Researcher: A lone arginine stands among the glutamates and leucines of this mostly helical site on tubulin-specific chaperone A from Orbiliaceae.

The target sequence is: MPPPSPLKIRTSSVTRLIKEEQSYHKELASQKARLQRMEDNNEDVYEIKQQKKVVVDTEQMIPAVQQKLELAVEALELQLELIEEETDEKKAAVLAVEEAKKIYEGQPSSVGNSLFTEAA

The starting minibinder is: HETEGEAQERARPTLRMGMFIVKTNKRGGLSDGDKKATREMLSRLLAAETDPVLRSLYQQTIAFLAQ

Predicted structure:
């Protein structure tokens, strides 16, 4: 089996990081819901304290993985700039870049969405 | 040794410079001397680079500037 192309390797790295980032958001939401239930039920103070630590630890993973994602996108974008041929691999890489940028650039509120770049 | 994330962060300034070089060359903004000097610098970076994907990017950029 031939080795995967550098373009495919870089695209896969971006795709994995997108999924990892999404997974941390889901985990965080679940952990926060659990913490809220524990507080509402007046559970043991020590157990509430431990759950708060779990929430904080997960919150820290989100910006860390977003930084890794941004760096992976920069490498993929350079790879794309070096390729003139339009292939299915290139199309997949472009889509992965677009999806990734929505994550670390965010999708702004409706106000941000109406703020396109002004004329020079 | 070095993790993937550490390699990417280490390479970040060079990747951003590489993007600038490639875009400038596409619009005809690099002299033959600039291209040669840049290829020589990238070759030294390539010789020290161990990450296979970064090595491939350096090799492709060098080839792009040799056209």

How do they meet?

Modeller: All the structures and binding effects here are predicted rather than measured. That arginine, target Arg10, meets binder Glu4 and Val53. The binder's first helix runs along the target from Glu70 to Glu81, while its third reaches target Gln79 and Leu82. Each design mutates the reference, meaning the best binder so far, and its mutations carry forward only if it becomes the new reference.

Researcher: Is R16K+K23H+K26E worse at binding than the starting design?

Modeller: Yes, it is predicted to be worse. In the reference, binder Arg16 forms a salt bridge with target Glu74, while Lys23 and Lys26 meet target Glu81. The mutant has no reliable pose, but glutamate at position 26 plausibly turns attraction into repulsion.

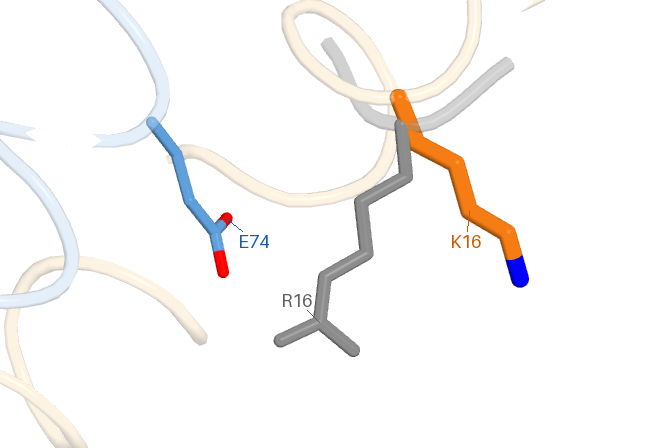
R16K is overlaid on the reference pose near target Glu74, with the old side chain gray, the new one orange and the target's residues blue. In every panel, a dashed line is a polar contact in that particular model; some don't hold up in repeat predictions, and the text doesn't count them.

Researcher: What is the expected affinity change for Q8R+V22L+K26A?

Modeller: A predicted decrease. Binder Gln8 only grazes the target, whereas Val22 and Lys26 rest against target Glu81. Alanine cannot supply lysine's salt bridge or its hydrogen bond to that residue's backbone. This may matter, though the new contacts are uncertain.

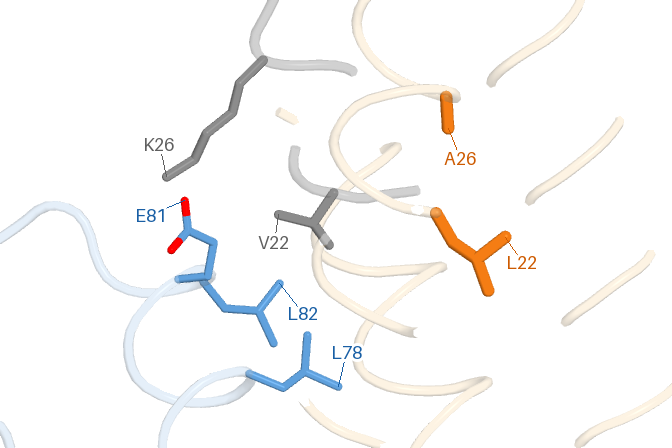
V22L+K26A is overlaid on the reference pose beside target Leu78, Glu81 and Leu82.

Researcher: What does L15M+L57P+T61K do to affinity?

Modeller: It reduces predicted affinity. Binder Leu15 originally touches target Ala75, Leu57 touches target Gln79, and Thr61 brushes target Leu82. No dependable pose emerges. Proline could disrupt the third helix, but its effect is not isolated.

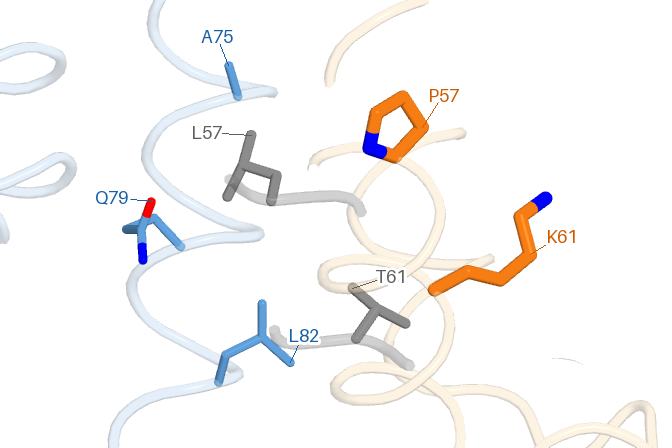
L57P+T61K is overlaid on the reference pose near target Ala75, Gln79 and Leu82.

Researcher: Does R12F+V22Y+Q60K bind less well than the reference?

Modeller: Yes, in the prediction. Phenylalanine cannot keep binder Arg12's salt bridges to target Glu70 and Glu74. The other mutations alter Val22, beside target Glu81, and Gln60, which hydrogen-bonds to target Gln79. Without a trustworthy pose, the cause stays open.

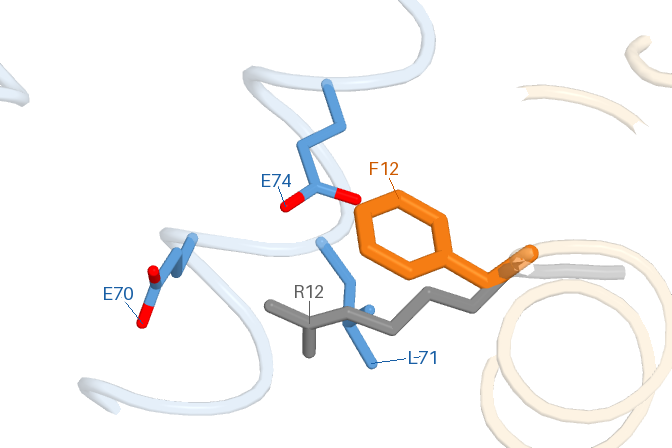
R12F is overlaid on the reference pose beside target Glu70, Leu71 and Glu74.

Researcher: What change in affinity is expected from E9I+R12L+G18L?

Modeller: A large predicted increase, making this the new reference. Binder Gly18 scarcely reaches target Leu78, but Leu18 packs against it, plausibly filling a hydrophobic gap while steadying the helix. Leu12 gives up arginine's salt bridges and lies against target Leu71 and Glu74, and Ile9 loses Glu9's contact with target Leu71. The pose also shifts: binder Glu4 switches from target Arg10 to Lys68, Gln8 settles on target Leu71, and Leu15 gains target Glu74. No single mutation can take the credit.

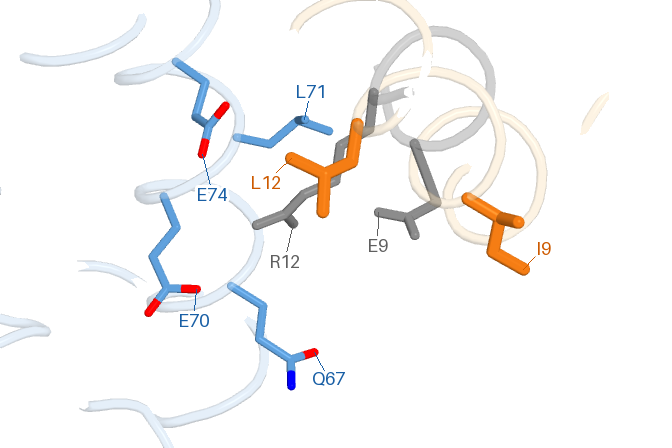
R12L+E9I is shown with target Gln67, Glu70, Leu71 and Glu74.

Researcher: How does E4L+L12F+L15M affect affinity?

Modeller: It lowers computed affinity. Binder Leu4 loses the salt bridge to target Lys68, and Leu57 leaves target Gln79. Phe12 adds contact with target Glu70, while Met15 keeps leucine's partners. The extra bulk apparently fails to offset the losses.

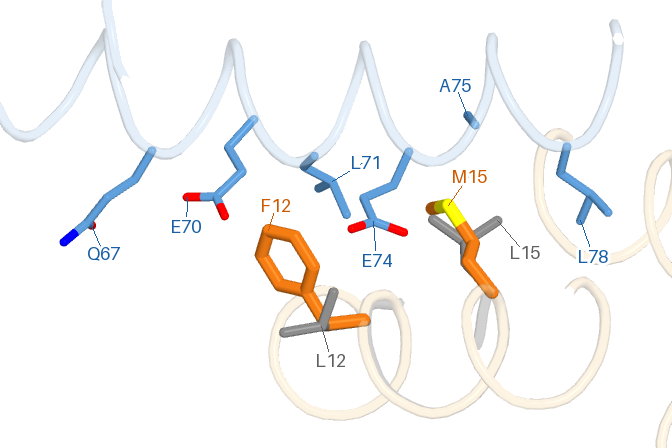
L12F+L15M is shown with target Glu70, Leu71, Glu74 and Ala75.

Researcher: Is V22H+K23N+L57I a weaker binder than the reference?

Modeller: Yes, it is modelled as far weaker, with no reliable placement. In the reference, binder Val22 sits among target Leu78, Glu81 and Leu82, Lys23 touches target Glu81, and Leu57 meets target Ala75, Leu78 and Gln79. Polar histidine or differently branched isoleucine may fit poorly around those leucines.

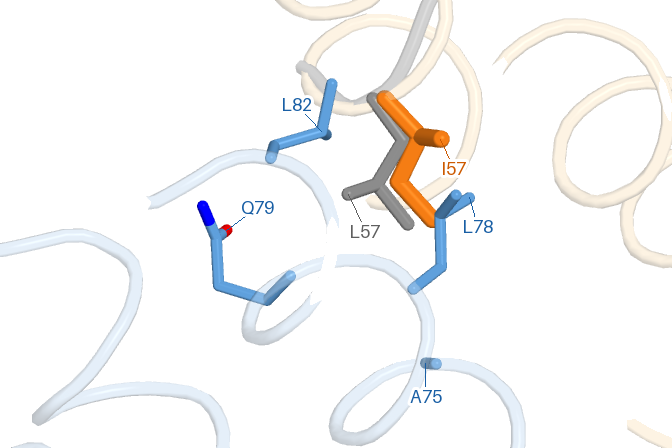
L57I is overlaid on the reference pose near target Ala75, Leu78, Gln79 and Leu82.

Researcher: What is the expected affinity change for E4Y+L18F+T61M?

Modeller: A large computed decrease. Tyrosine removes the charge that pairs binder Glu4 with target Lys68. Larger residues at binder positions 18 and 61 might crowd target Leu78 and Leu82, but the pose is too uncertain to tell.

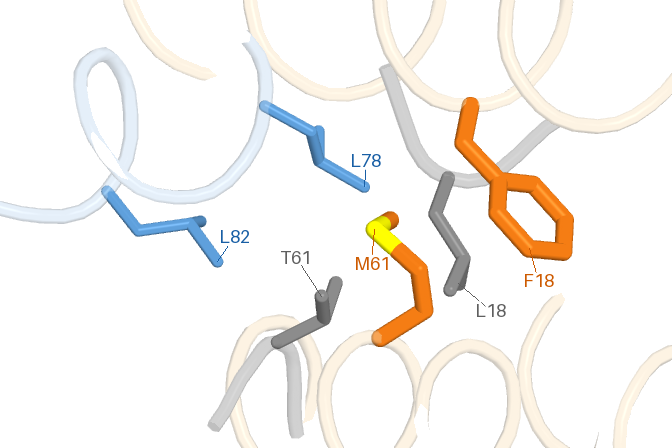
L18F+T61M is shown beside target Leu78 and Leu82.

Researcher: What does M19I+K26R+V53N do to binding?

Modeller: It greatly weakens predicted binding. Binder Met19 spans target Glu77, Leu78 and Glu81, whereas the shorter Ile19 meets target Glu74 and Leu78. Arg26 keeps the hydrogen bond to target Glu81's backbone and the salt bridge to target Glu84, but loses the one to Glu81. Asn53 hardly reaches target Arg10, which valine packs against. Binder Glu4 and Leu57 also release target Lys68 and Ala75, respectively, so the cost may be spread widely.

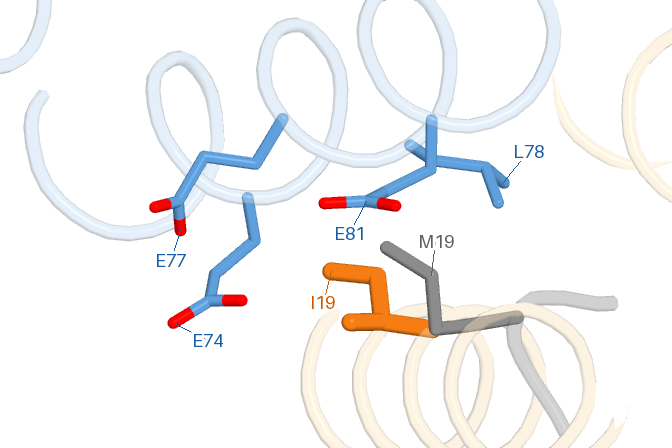
M19I is shown with target Glu74, Glu77, Leu78 and Glu81.

Researcher: Is K26H+L57I+F64V worse at binding than the reference?

Modeller: Yes, far worse by prediction, and its contacts cannot be assigned reliably. Short, mostly neutral histidine is unlikely to replace binder Lys26's pairing with target Glu81 and Glu84. Valine offers target Leu82 less surface than Phe64 does, and isoleucine changes the shape facing target Leu78.

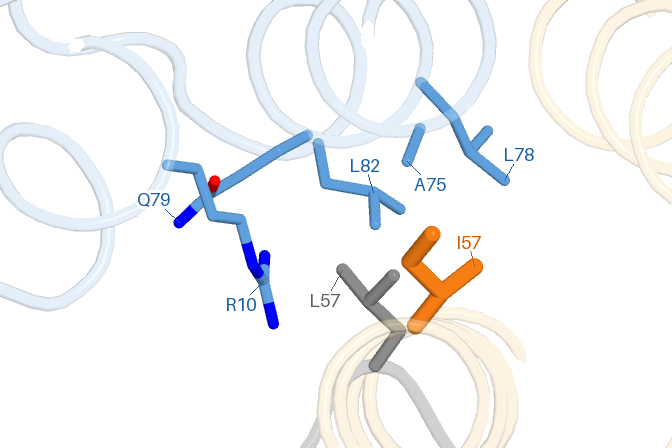
L57I is shown with target Arg10, Ala75, Leu78, Gln79 and Leu82.

Researcher: How is affinity expected to change with L18Y+Q60M+T61L?

Modeller: It is predicted to fall sharply. Tyrosine puts a bulky, polar-tipped ring where binder Leu18 meets target Leu78, and methionine cannot reproduce Gln60's hydrogen bond to target Gln79. Leu61 adds bulk near target Leu82. These are only possible causes, since no convincing pose emerges.

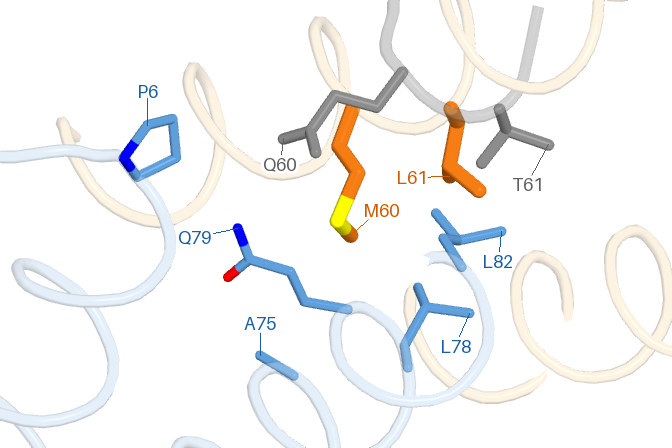
Q60M+T61L is shown with target Pro6, Leu78, Gln79 and Leu82.

Researcher: What does L18M+M19K+V53W do to affinity?

Modeller: It reduces modelled affinity substantially. Binder Met18 still touches target Leu78, and Trp53 extends from target Arg10 to Ala75 and Gln79. Lys19 gains salt bridges to target Glu74 and Glu77 but abandons methionine's packing against target Leu78 and Glu81, while Lys26 loses target Glu84. New charge pairs may be poor compensation for uncovering a hydrophobic patch.

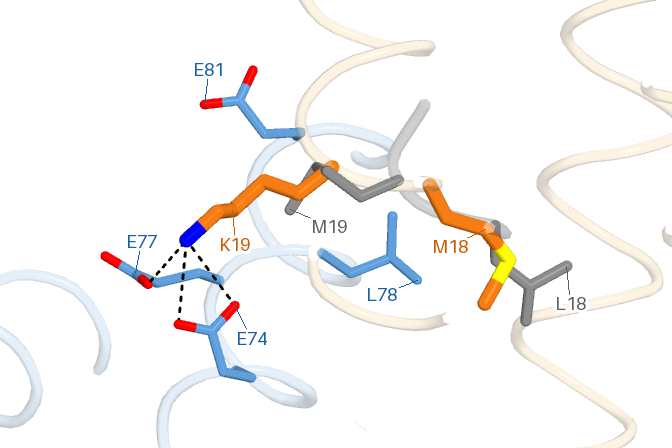
M19K+L18M is shown with target Glu74, Glu77, Leu78 and Glu81.

Researcher: Does I9E+L12R+S56D bind less well than the reference?

Modeller: No, it is predicted to bind better and becomes the reference. Binder Arg12 returns, pairing with target Glu70 and Glu74 while keeping contact with target Leu71. Asp56 forms a salt bridge to target Arg10, where serine has no stable partner. Position 9 makes no lasting contact either way. Binder Val53 and Leu57 lose their packing against target Arg10 and Gln79, respectively, but the complementary charges plausibly outweigh that. It also suggests that the earlier gain does not require Ile9 or Leu12.

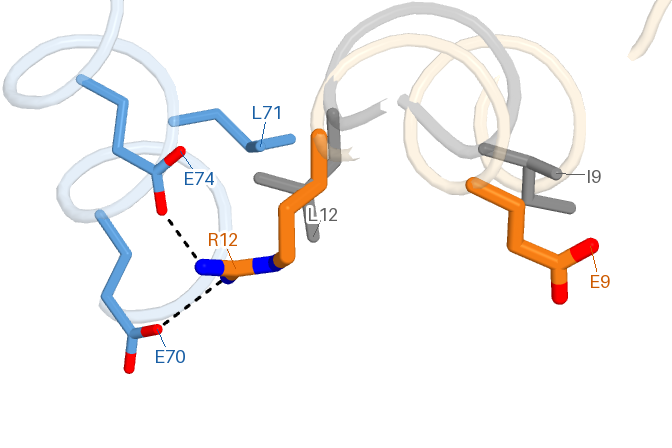
L12R+I9E is shown with target Glu70, Leu71 and Glu74.

Researcher: What affinity change is expected for L15I+V53E+D56E?

Modeller: A modelled decrease. Binder Ile15 adds contact with target Leu78 and Glu53 gains a backbone hydrogen bond with target Arg10, but Leu57 leaves target Ala75. Glu56 loses aspartate's salt bridge to target Arg10 despite having the same charge, suggesting that side-chain length matters there.

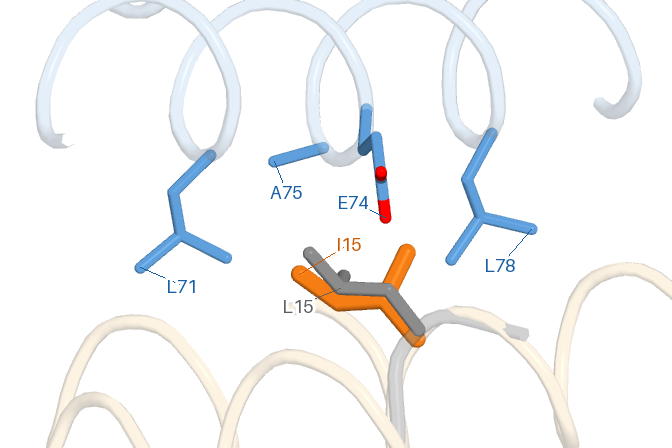
L15I is shown with target Leu71, Glu74, Ala75 and Leu78.

Researcher: How does K23R+K26Y+T61F affect binding?

Modeller: Predicted binding is much weaker, with no dependable pose. Binder Lys23 and Lys26 normally meet target Glu81, with Lys26 also reaching target Glu84. Arg23 retains its charge, but Tyr26 cannot form salt bridges, and Phe61 might crowd target Leu82, which threonine only brushes.

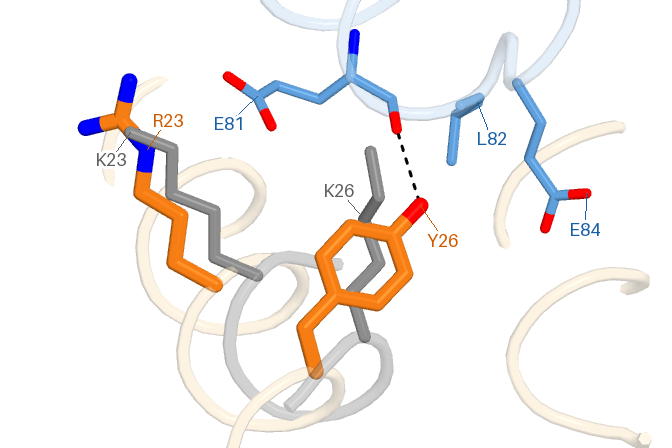
K26Y+K23R is shown with target Glu81, Leu82 and Glu84.

Researcher: Is Q8H+R12K+L57K worse at binding than the reference?

Modeller: Yes, it is computed to be far worse. Binder Lys12 keeps the salt bridge to target Glu70, but merely touches target Glu74 and leaves Leu71. Asp56 loses target Arg10. His8 adds contact with target Gln67 and Lys57 hydrogen-bonds to target Gln79, though placing a charge beside target Ala75 and Leu78 may be costly.

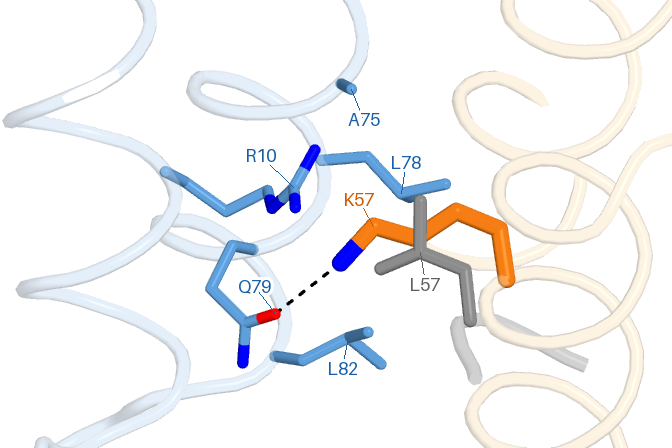
L57K is shown with target Arg10, Ala75, Leu78, Gln79 and Leu82.

Researcher: What is the expected affinity change for E4K+L18A+L57F?

Modeller: A large predicted drop. Binder Lys4 loses the salt bridge to target Lys68, and Ala18 still touches target Leu78 with a smaller side chain. Phe57 adds target Arg10, Gln79 and Leu82 to leucine's partners, yet Val22 comes away from target Leu78 and Leu82. The ring may gain contacts at the expense of nearby packing.

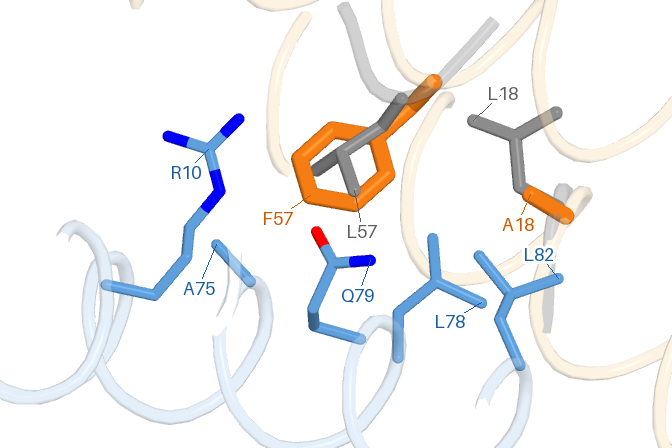
L57F+L18A is shown with target Arg10, Ala75, Leu78, Gln79 and Leu82.

Researcher: What does R12K+R16K+Q60H do to affinity?

Modeller: It reduces predicted affinity. Binder Lys12 still pairs with target Glu70, but neither lysine keeps arginine's salt bridge to target Glu74, and Lys16 has no steady partner. Arginine's reach and broad charged tip may suit these glutamates better. His60 also loses glutamine's hydrogen bond to target Gln79 and only grazes target Pro6 and Leu82.

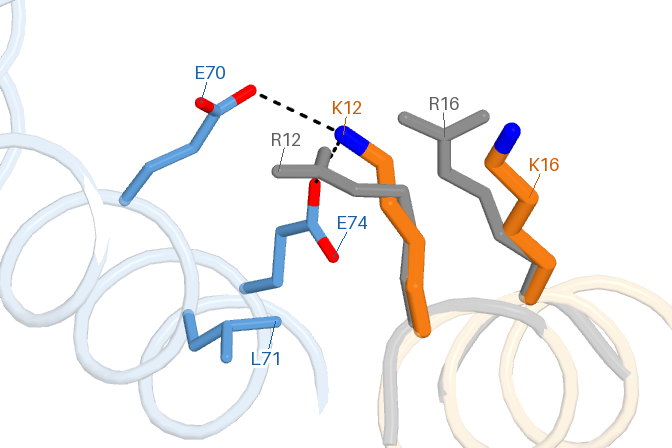
R12K+R16K is shown with target Glu70, Leu71 and Glu74.

Researcher: Is L15F+L57M+T61Y a weaker binder than the reference?

Modeller: Yes, far weaker in the prediction, although each new side chain touches more of the target. Binder Phe15 adds target Leu78, Met57 adds target Arg10 and Gln79, and Tyr61 lies against target Leu78 and Leu82, hydrogen-bonding to the former's backbone. Meanwhile, binder Val22 loses those leucines and Lys23 loses target Glu81. The added bulk may prop that end of the first helix away.

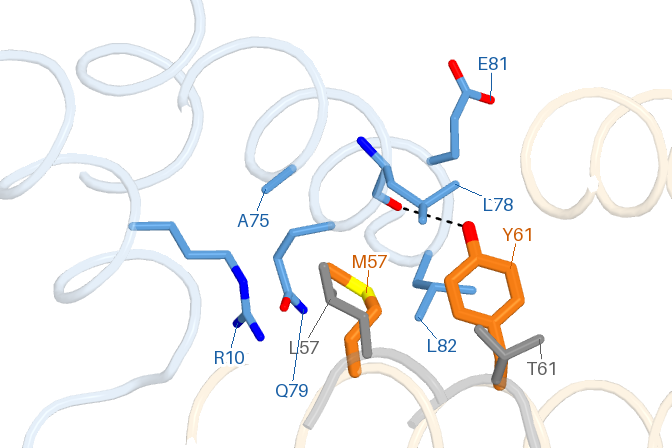
L57M+T61Y is shown with target Arg10, Ala75, Leu78, Gln79, Glu81 and Leu82.

Researcher: Which design is best overall?

Modeller: The one produced by I9E+L12R+S56D. Because positions 9 and 12 revert, it differs from the start only by G18L+S56D, and it is predicted to bind far better, with a confidently modelled interface.

Its sequence is: HETEGEAQERARPTLRMLMFIVKTNKRGGLSDGDKKATREMLSRLLAAETDPVLRDLYQQTIAFLAQ

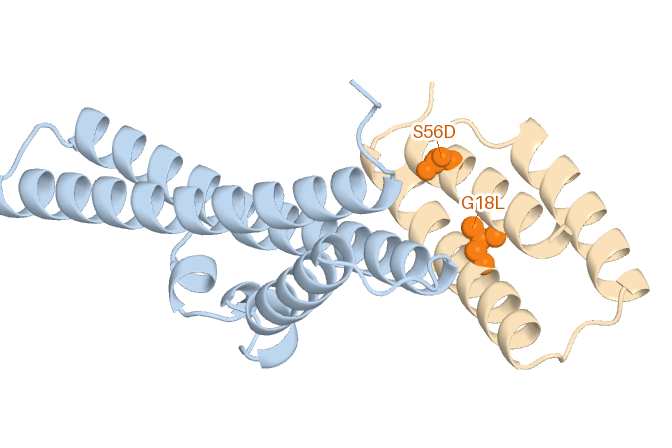
The whole complex shows the target in pale blue and the binder in pale orange, with the G18L+S56D side chains as orange spheres.

Researcher: What does this target want from a binder?

Modeller: The predictions favor a hydrophobic centre ringed by matching charges, though grouped mutations make each preference an inference. Binder Leu18, Met19, Val22 and Leu57 surround target Leu78, with Leu15 against target Ala75 and Phe64 against target Leu82.

Around them, the favored pairings are binder Arg12 with target Glu70 and Glu74, Arg16 with target Glu74, and Lys26 with target Glu81 and Glu84. Binder Glu4 and Asp56 answer target Lys68 and Arg10, respectively, and Gln60 hydrogen-bonds to target Gln79.

The predictions disfavor designs that put charge or proline into the centre, add aromatic rings at binder positions 15, 18 or 57, enlarge Thr61, or remove the charge of Glu4 or Lys26. Even swaps that preserve charge can lose a salt bridge, and extra contacts appear to help little when the packing around target Leu78 gives way.